Engineer: The target is the Core-2/I-Branching enzyme from Ancylostoma, possibly just one domain of it: MCSTFAGYMRVGRESLARAPAKEVQQTEYVQKITKNRTKLISRDIDMSCEGLRSRILPPKELKPLKPFSVAYARIVYEGYEFIEDELRSGYHPQNFFCYSVDSKANDEFNRRIEALQKCFPNVLITKARFDINRFGLFMNHAYYECFKLLADKPGWGYLILMQVRLALQ

The starting binder is an antibody Fv: VH: EVQLQQSGPELVKPGASVKMSCKASGYTFTDYEMHWVKQKPGQGLEWIGYIDLDDGDTKYNEKFKGKATLTSDKSSSTAYMELSSLASEDSAVYYCARQTSRGNFDYWGQGTLVTVSA VL: NIMMTQSPSSLAVSAGEKVTMSCKSSQSVYDPDYRQNFLAWYQQKPGQSPKLLIYWASFQASGVPDRFTGSGSGTDFTLTISSVQAEDLAVYYCHQSADGPTFGGGTKLEIK

Modelled complex:
């Protein structure tokens, strides 16, 4: 019944293959601080619920969303820290945030993204995994897994299909 | 580190007013609400009210309307409470405390003792 | 106003014993957006400010020893200290923030 399609952009074959390179490219943009960049890019983040809630929850209570809230679906496979920052900046307890994890995701990414579901009842992680190729094969299946998880959740009036954020070289 | 540093003890006469301060450090002052809590000697905790440190909005426990006035100064990261028309029942320790979106008070000032002496 | 009732008002136990204290609210303290009970427990040692122990009824604040656990839902809540230590001498307050913050009257814990 939800027909809102907020933004699917064609996922370029090189975008998926080079998303880590785009983040390195952003880091190269600050190339004169490569040693400091290495020190600033910490891989040891606290994934406990206390750590996650401290980073993601707003400092103070937000105004209620009326007349309805929004559900989000995003296909993800890497770049956990970007995903967490996006969640933090747009967080509202009335919204729902569904992550459909691509089969290309490694074990560490899966562990981190699934920890969100344990700590935030409005964050949902799909169980089915699809290998989204450069032509978007299985993309609709991946979004549909989020819709299945969201269908019985109350209060949202729109489902927004978020674009894959691709770091381009 | 997060700290809430309150002003020193006050000895005042009945009918006077007192203004105490709570200076915050170690975090972004305007991101949070500041709450104030009263504790009479040997007694429990009683909520006074809060101030939203971004927009200055206040809310008071009905019992303290007209008694307490909450203000803040963003440039010094300091919250203030003024108590007016002091009487013996106003003798207490007054705490400032930061509230989080989880509803809890995660950091408290050390308290300001107010003694109203006839 | 949500009234908070704590019991017992005081108790004394020997070190190493288990302690349970109760907090009851006059109405639900559940927040449907966060899907949590907005119920906290504080420890106030003599001459000190209150210190947060438990938030959302059952989650330990950072740095709180494992022996402190919270439980309950709806209107009935419990703080348990599994093996009391001498430094646990304090008054314990429950606190709701679902609708205008209010505190319980406190439970004073003494160590025999």
């Amino acid at each position: 019944m939800c027909s809102t399609f907020a933004g699917y952009m064609r996922v370029g074959r090189e975008s998926l293959a080079r998303a880590p390179a785009k983040e390195v490219q952003q880091t190269e943009y600050v190339q004169k601080i490569t040693k400091n960049r290495t020190k600033l890019i910490s891989r040891d983040i606290d994934m406990s619920c206390e750590g996650l809630r401290s980073r993601i929850l707003p400092p103070k209570e937000l105004k209620p969303l009326k007349p309805f809230s929004v559900a989000y679906a995003r296909i993800v496979y890497e770049g956990y820290e970007f995903i967490e920052d996006e969640l933090r900046s747009g967080y509202h307890p009335q919204n729902f945030f569904c992550y459909s994890v691509d089969s290309k995701a490694n074990d560490e990414f899966n562990r981190r993204i699934e920890a969100l579901q344990k700590c935030f009842p409005n964050v949902l992680i799909t169980k089915a995994r699809f290998d989204i190729n450069r032509f978007g094969l299985f993309m609709n299946h991946a979004y549909y897994e989020c819709f299945k998880l969201l269908a019985d959740k109350p209060g949202w009036g729109y489902l927004i299909l978020m674009q894959v954020r691709l770091a381009l070289q | 580190e997060v700290q809430l540093q309150q002003s020193g003890p006050e000895l005042v006469k009945p009918g006077a007013s007192v203004k105490m301060s709570c200076k915050a450090s170690g975090y972004t002052f305007t991101d949070y609400e500041m709450h104030w809590v009263k504790q009479k000697p040997g007694q429990g905790l009683e909520w006074i009210g809060y101030i939203d440190l971004d927009d200055g909005d206040t809310k008071y426990n009905e019992k303290f309307k007209g008694k307490a006035t909450l203000t803040s100064d963003k440039s010094s990261s300091t919250a203030y409470m003024e108590l007016s028309s002091l009487a013996s029942e106003d003798s207490a320790v007054y705490y400032c405390a930061r509230q989080t979106s989880r509803g809890n008070f995660d950091y408290w000032g050390q308290g300001t003792l107010v003694t109203v002496s006839a | 106003n949500i009234m908070m009732t704590q019991s017992p008002s005081s108790l004394a136990v020997s070190a190493g014993e288990k302690v349970t204290m109760s907090c009851k609210s006059s109405q639900s303290v559940y927040d449907p957006d966060y899907r949590q009970n907005f119920l906290a427990w504080y420890q106030q040692k003599p001459g000190q400010s209150p210190k947060l122990l438990i938030y959302w009824a059952s989650f330990q604040a950072s740095g709180v020893p494992d022996r402190f656990t919270g439980s309950g839902s709806g209107t009935d809540f419990t703080l348990t200290i599994s093996s009391v230590q001498a430094e646990d001498l304090a008054v314990y307050y429950c606190h709701q923030s679902a609708d205008g913050p209010t505190f319980g009257g406190g439970t004073k814990l003494e160590i025999k």

Where does it sit?

Analyst: All structures and binding outcomes here come from prediction, with nothing measured. Numbering is sequential along each chain; H: and L: mark the antibody's heavy and light chains, and unprefixed residues are the target's.

The Fv covers a helix carrying E50, R53 and S54, the loop from L57 to E61, and a patch around P93, Q94, F96 and P121. CDR-H3 and CDR-L2 meet the helix, the heavy CDRs meet the loop, and CDR-L1 covers the patch.

Engineer: Is the H:T30G/H:D54E/H:Q99Y/H:S101D variant a gain, a loss or neutral for binding?

Analyst: A large predicted loss, with no reliable pose. The first three positions only graze K60 or P59 beforehand, whereas H:S101 in CDR-H3 hydrogen-bonds to the backbone of P58 and P59. Aspartate may fit poorly beside backbone carbonyls, though any of the four mutations could contribute.

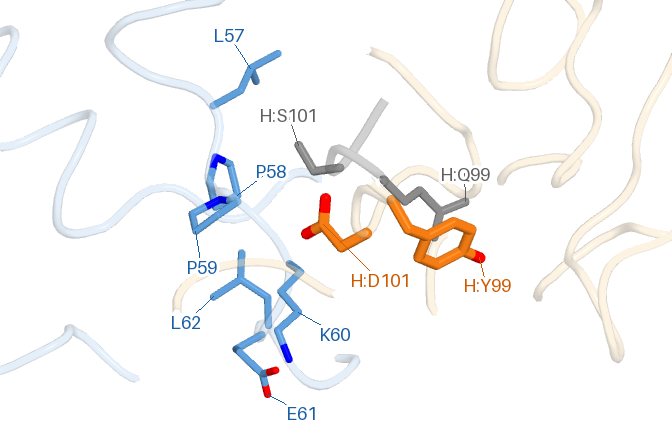
H:S101D and H:Q99Y beside target residues L57 to L62, with old side chains gray, new ones orange and the target blue. In every panel, a dashed line is a polar contact in that particular model; a bond that most other predictions lack is treated as absent in the text.

Engineer: Should I expect H:D31F/H:D52Y/L:D33L/L:Y34F to boost binding?

Analyst: No, expect a steep decline; the model cannot place it confidently. Originally H:D31 rests on P59, L:D33 and L:Y34 lie against P93, and H:D52 in CDR-H2 forms a salt bridge with K60. Tyrosine cannot supply that charge, which is one possible cause.

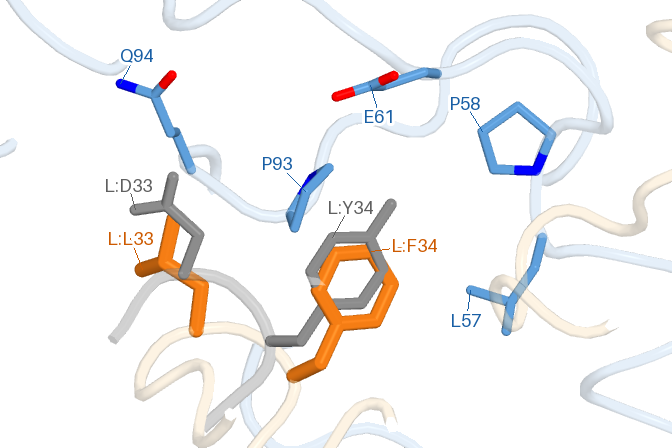
L:Y34F and L:D33L with target L57, P58, E61, P93 and Q94.

Engineer: True or false: relative to the running best, H:S101F/L:Y34I would favor binding.

Analyst: False; it is predicted to disfavor binding strongly, and no dependable pose emerges. Phenylalanine lacks serine's hydroxyl and may crowd P58 and K60, while isoleucine removes the CDR-L1 ring lying on P93.

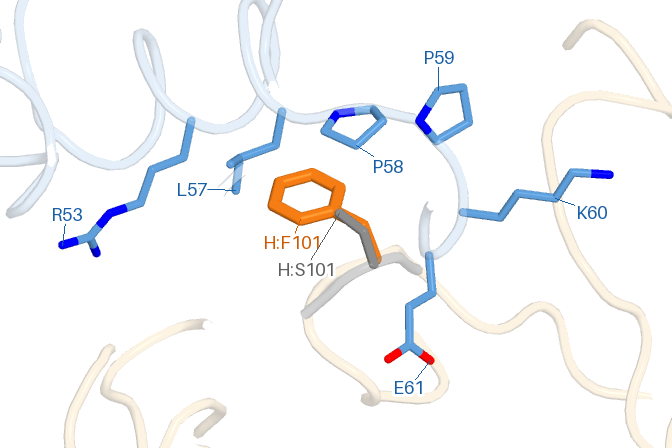
H:S101F laid onto the earlier design's pose, beside target R53 and L57 to E61.

Engineer: How does H:Q99R/L:F38Y rate for affinity?

Analyst: Positive, most likely, and it becomes the running best. In CDR-H3, a glutamine that hardly reaches P59 becomes an arginine forming a salt bridge with E61. L:Y38 now brushes E61, where phenylalanine had no steady contact, and L:Y34 settles against it too. The charge pair plausibly helps, although the acidic H:E33 is now near E61 as well.

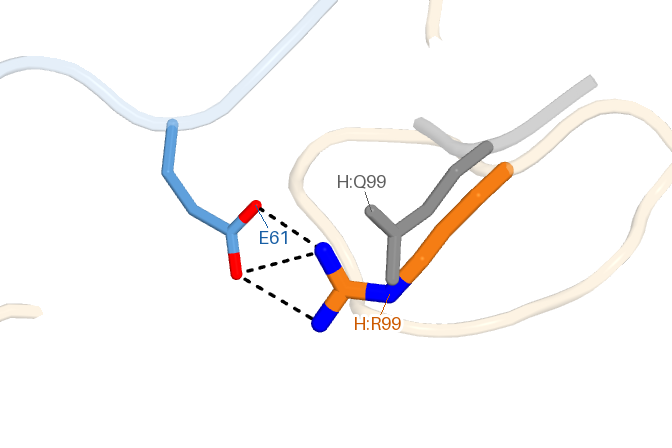
H:Q99R with target E61.

Engineer: How would you label H:R102K/L:D33S/L:Y34F/L:Y38I?

Analyst: A large computed loss, without a trustworthy pose. In the running best, H:R102 of CDR-H3 pairs with E50, hydrogen-bonds to S54 and lies along R53 and L57. Lysine keeps the charge but may not reproduce that network. The light mutations also alter side chains facing E61, P93 and Q94.

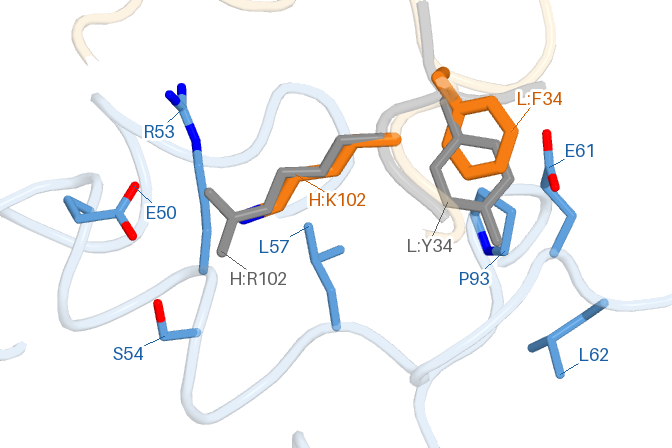
L:Y34F and H:R102K laid onto the earlier design's pose, near target E50, R53, S54, E61 and P93.

Engineer: Should I expect a boost from H:T30D/L:Y34I/L:Q36N?

Analyst: No, expect a sharp decline. L:I34 keeps P93 but loses the tyrosine's contact with E61. H:D30 still only skims K60, and L:N36 newly skims P121. L:R35 trades P121 for Q94, while H:R102 leaves R53 and L:D33 leaves P93. The tyrosine may help seat CDR-L1, but that is an inference.

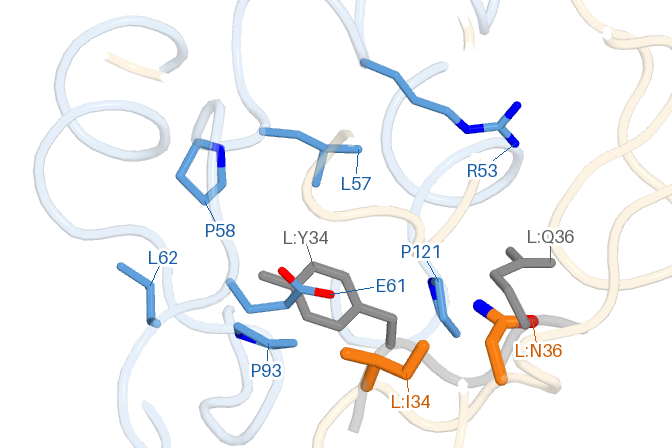
L:Y34I and L:Q36N with target residues including E61, P93 and P121.

Engineer: True or false: H:E33Y/L:P32K/L:F59D would favor binding over the running best.

Analyst: True, as predicted, so all three mutations carry forward. In CDR-H1, tyrosine replaces the acid near E61 and packs against K60. In CDR-L2, a ring resting on R53 gives way to an aspartate that forms a salt bridge with it. Position L:32 has no steady contact before or after. Better charge matching at both sites is a reasonable explanation.

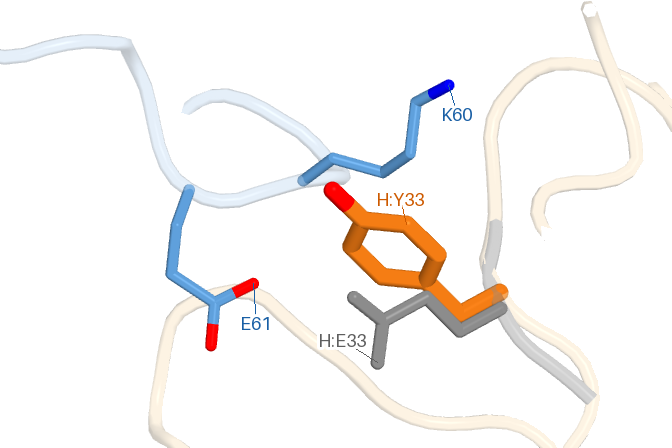
H:E33Y with target K60 and E61.

Engineer: Is H:D31Y/H:Y33I/H:D54Q/L:W56Y positive, negative or null for affinity?

Analyst: Strongly negative, most likely, with no convincing pose. It removes the new ring on K60, shrinks the CDR-L2 tryptophan covering R53 and L57, adds bulk beside P59 and neutralizes an acid at the edge of K60. Their effects cannot be separated.

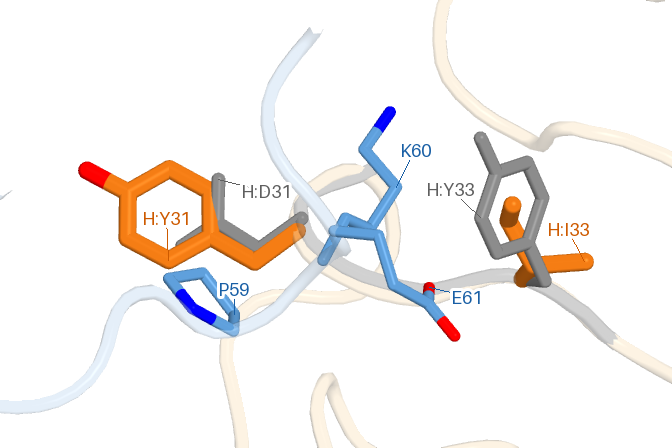
H:D31Y and H:Y33I laid onto the earlier design's pose, with target P59, K60 and E61.

Engineer: Gain, loss or neutral for L:R35V/L:D59V?

Analyst: A predicted loss. L:R35 in CDR-L1 hydrogen-bonds to the P93 backbone and leans on F96; valine touches P121 instead. L:V59 gives up the R53 salt bridge and just grazes E50. CDR-H1 gains hydrogen bonds to the loop, but CDR-H3 loses packing on R53, L57 and P58, and the exchange appears unfavorable.

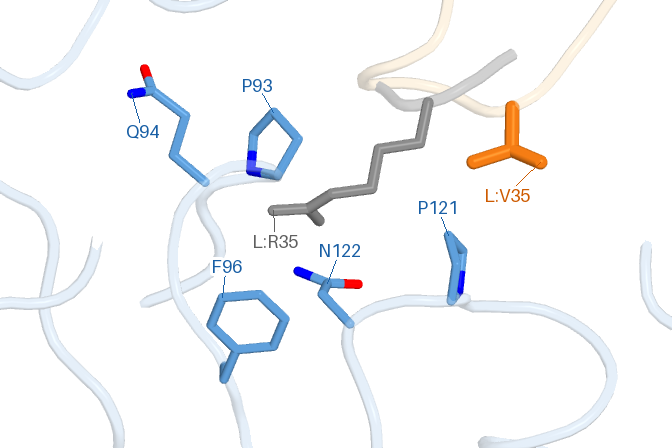
L:R35V with target P93, Q94, F96, P121 and N122.

Engineer: Should H:D31Q/L:R35K/L:D59K boost binding?

Analyst: No, expect a decline. H:Q31 still rests on P59, but L:K35 swaps P93 and F96 for P121. L:K59 puts a positive charge beside R53, probably repelling it, and L:Y55 loses its hydrogen bond there. A new salt bridge between H:D55 and K63 apparently does not compensate.

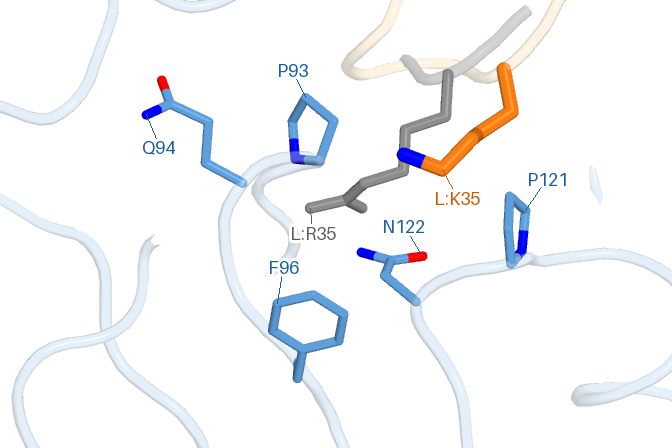
L:R35K with target P93, Q94, F96, P121 and N122.

Engineer: True or false: H:S101E/H:R102N would favor binding.

Analyst: False; it is predicted to disfavor binding heavily, leaving no credible pose. Glutamate introduces an acid where serine nestles against the loop, including E61, and asparagine cannot form a salt bridge with E50. CDR-H3 may lose its hold on both loop and helix.

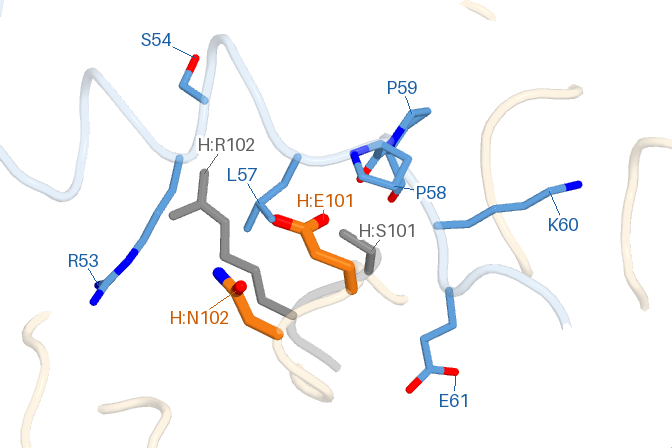
H:S101E and H:R102N with target R53, S54 and L57 to E61.

Engineer: How do you rate H:S101P/L:R35K/L:A98V?

Analyst: Very negative, most likely. Proline has neither a hydroxyl nor a backbone NH; H:P101 loses both of serine's hydrogen bonds and touches only P59, while H:R102 comes off L57. Here L:K35 keeps the P93 bond and F96 contact, adding P121, and position L:98 stays clear of the target. That makes proline the leading suspect.

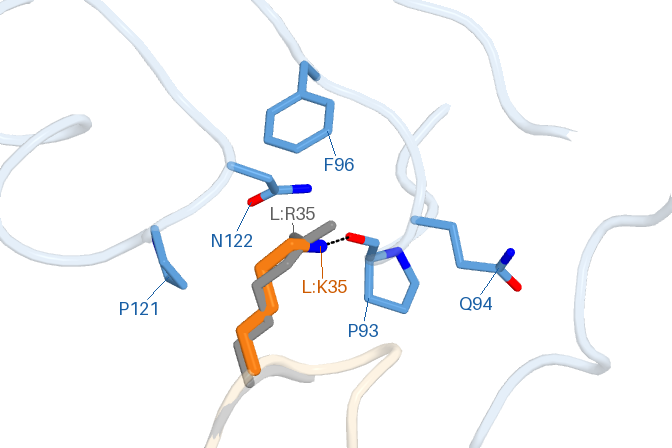
L:R35K beside target P93, Q94, F96, P121 and N122.

Engineer: What label does H:L53P/H:N104S/L:D31N/L:D33L get?

Analyst: A predicted gain, making it the running best. L:D33 touches only Q94 by this point, whereas leucine packs against P64, H92, P93 and Q94, and a nonpolar side chain should suit those rings. The H:T30 backbone also gains a hydrogen bond to K60. The other mutated positions lack steady contacts either way but could act indirectly. Leucine's earlier poor showing may reflect its accompanying mutations or the different background.

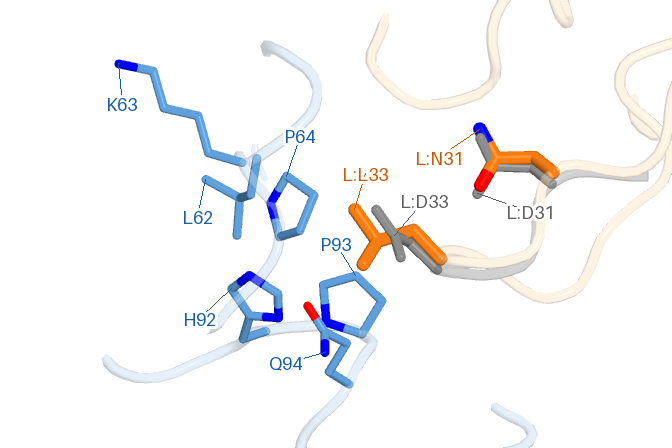
L:D33L and L:D31N with target L62 to P64 and H92 to Q94.

Engineer: Should I expect H:R102G/L:Y38K/L:Y55E to boost binding?

Analyst: No, expect a major decline. Glycine loses all of H:R102's contacts. Framework residue L:Y55 hydrogen-bonds to E50 and R53, but glutamate barely reaches E50, and H:S101 loses its packing on the loop. L:K38 turns a glancing contact with E61 into a salt bridge and L:Q36 bonds to R53, seemingly too little to offset those losses.

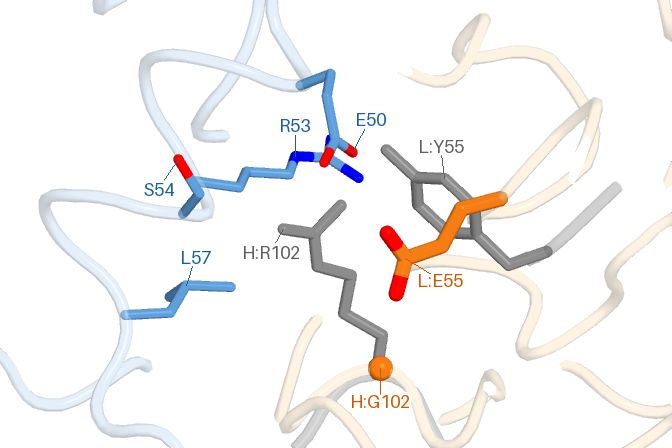
H:R102G and L:Y55E with target E50, R53, S54 and L57.

Engineer: True or false: H:R99K/L:R35K/L:Y55V would favor binding.

Analyst: False; the prediction disfavors it by a wide margin. H:K99 preserves the E61 salt bridge, but L:K35 loses the P93 bond and scarcely touches F96. L:V55 loses the target altogether, H:R102 drops its bond to S54, and L:S62 leaves E50. A weaker grip on the helix may again contribute.

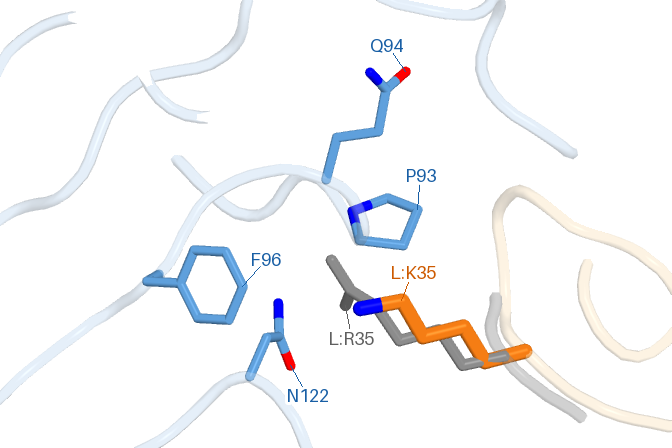
L:R35K with target P93, Q94, F96 and N122.

Engineer: Which design is best overall?

Analyst: The one combining H:E33Y/H:L53P/H:Q99R/H:N104S/L:D31N/L:P32K/L:D33L/L:F38Y/L:F59D, predicted to bind far better than the start, with a confidently modelled interface: VH: EVQLQQSGPELVKPGASVKMSCKASGYTFTDYYMHWVKQKPGQGLEWIGYIDPDDGDTKYNEKFKGKATLTSDKSSSTAYMELSSLASEDSAVYYCARRTSRGSFDYWGQGTLVTVSA VL: NIMMTQSPSSLAVSAGEKVTMSCKSSQSVYNKLYRQNYLAWYQQKPGQSPKLLIYWASDQASGVPDRFTGSGSGTDFTLTISSVQAEDLAVYYCHQSADGPTFGGGTKLEIK

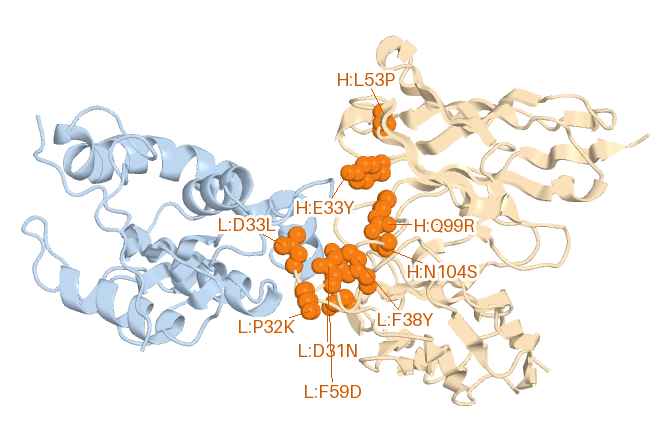
The whole final complex, with the target pale blue, the binder pale orange and side chains that differ from the start as orange spheres.

Engineer: So what does this target want from a binder?

Analyst: Mutations always come in groups here, so each preference is inferred. The predictions favor complementary charges: H:R102 for E50, L:D59 for R53, H:D52 for K60 and H:R99 for E61. They favor a small hydrogen-bonding serine at H:101 against P58 and P59, and L:Y55 bonding to the helix. Aromatic rings suit H:33 on K60, L:34 between E61 and P93, and L:56 over R53 and L57. The P93 patch suits leucine at L:33 and arginine at L:35.

They disfavor acids, bulk or proline at H:101, replacing H:R102, L:Y34 or L:Y55, and positive charge facing R53. Avoid trading these contacts for an extra salt bridge elsewhere.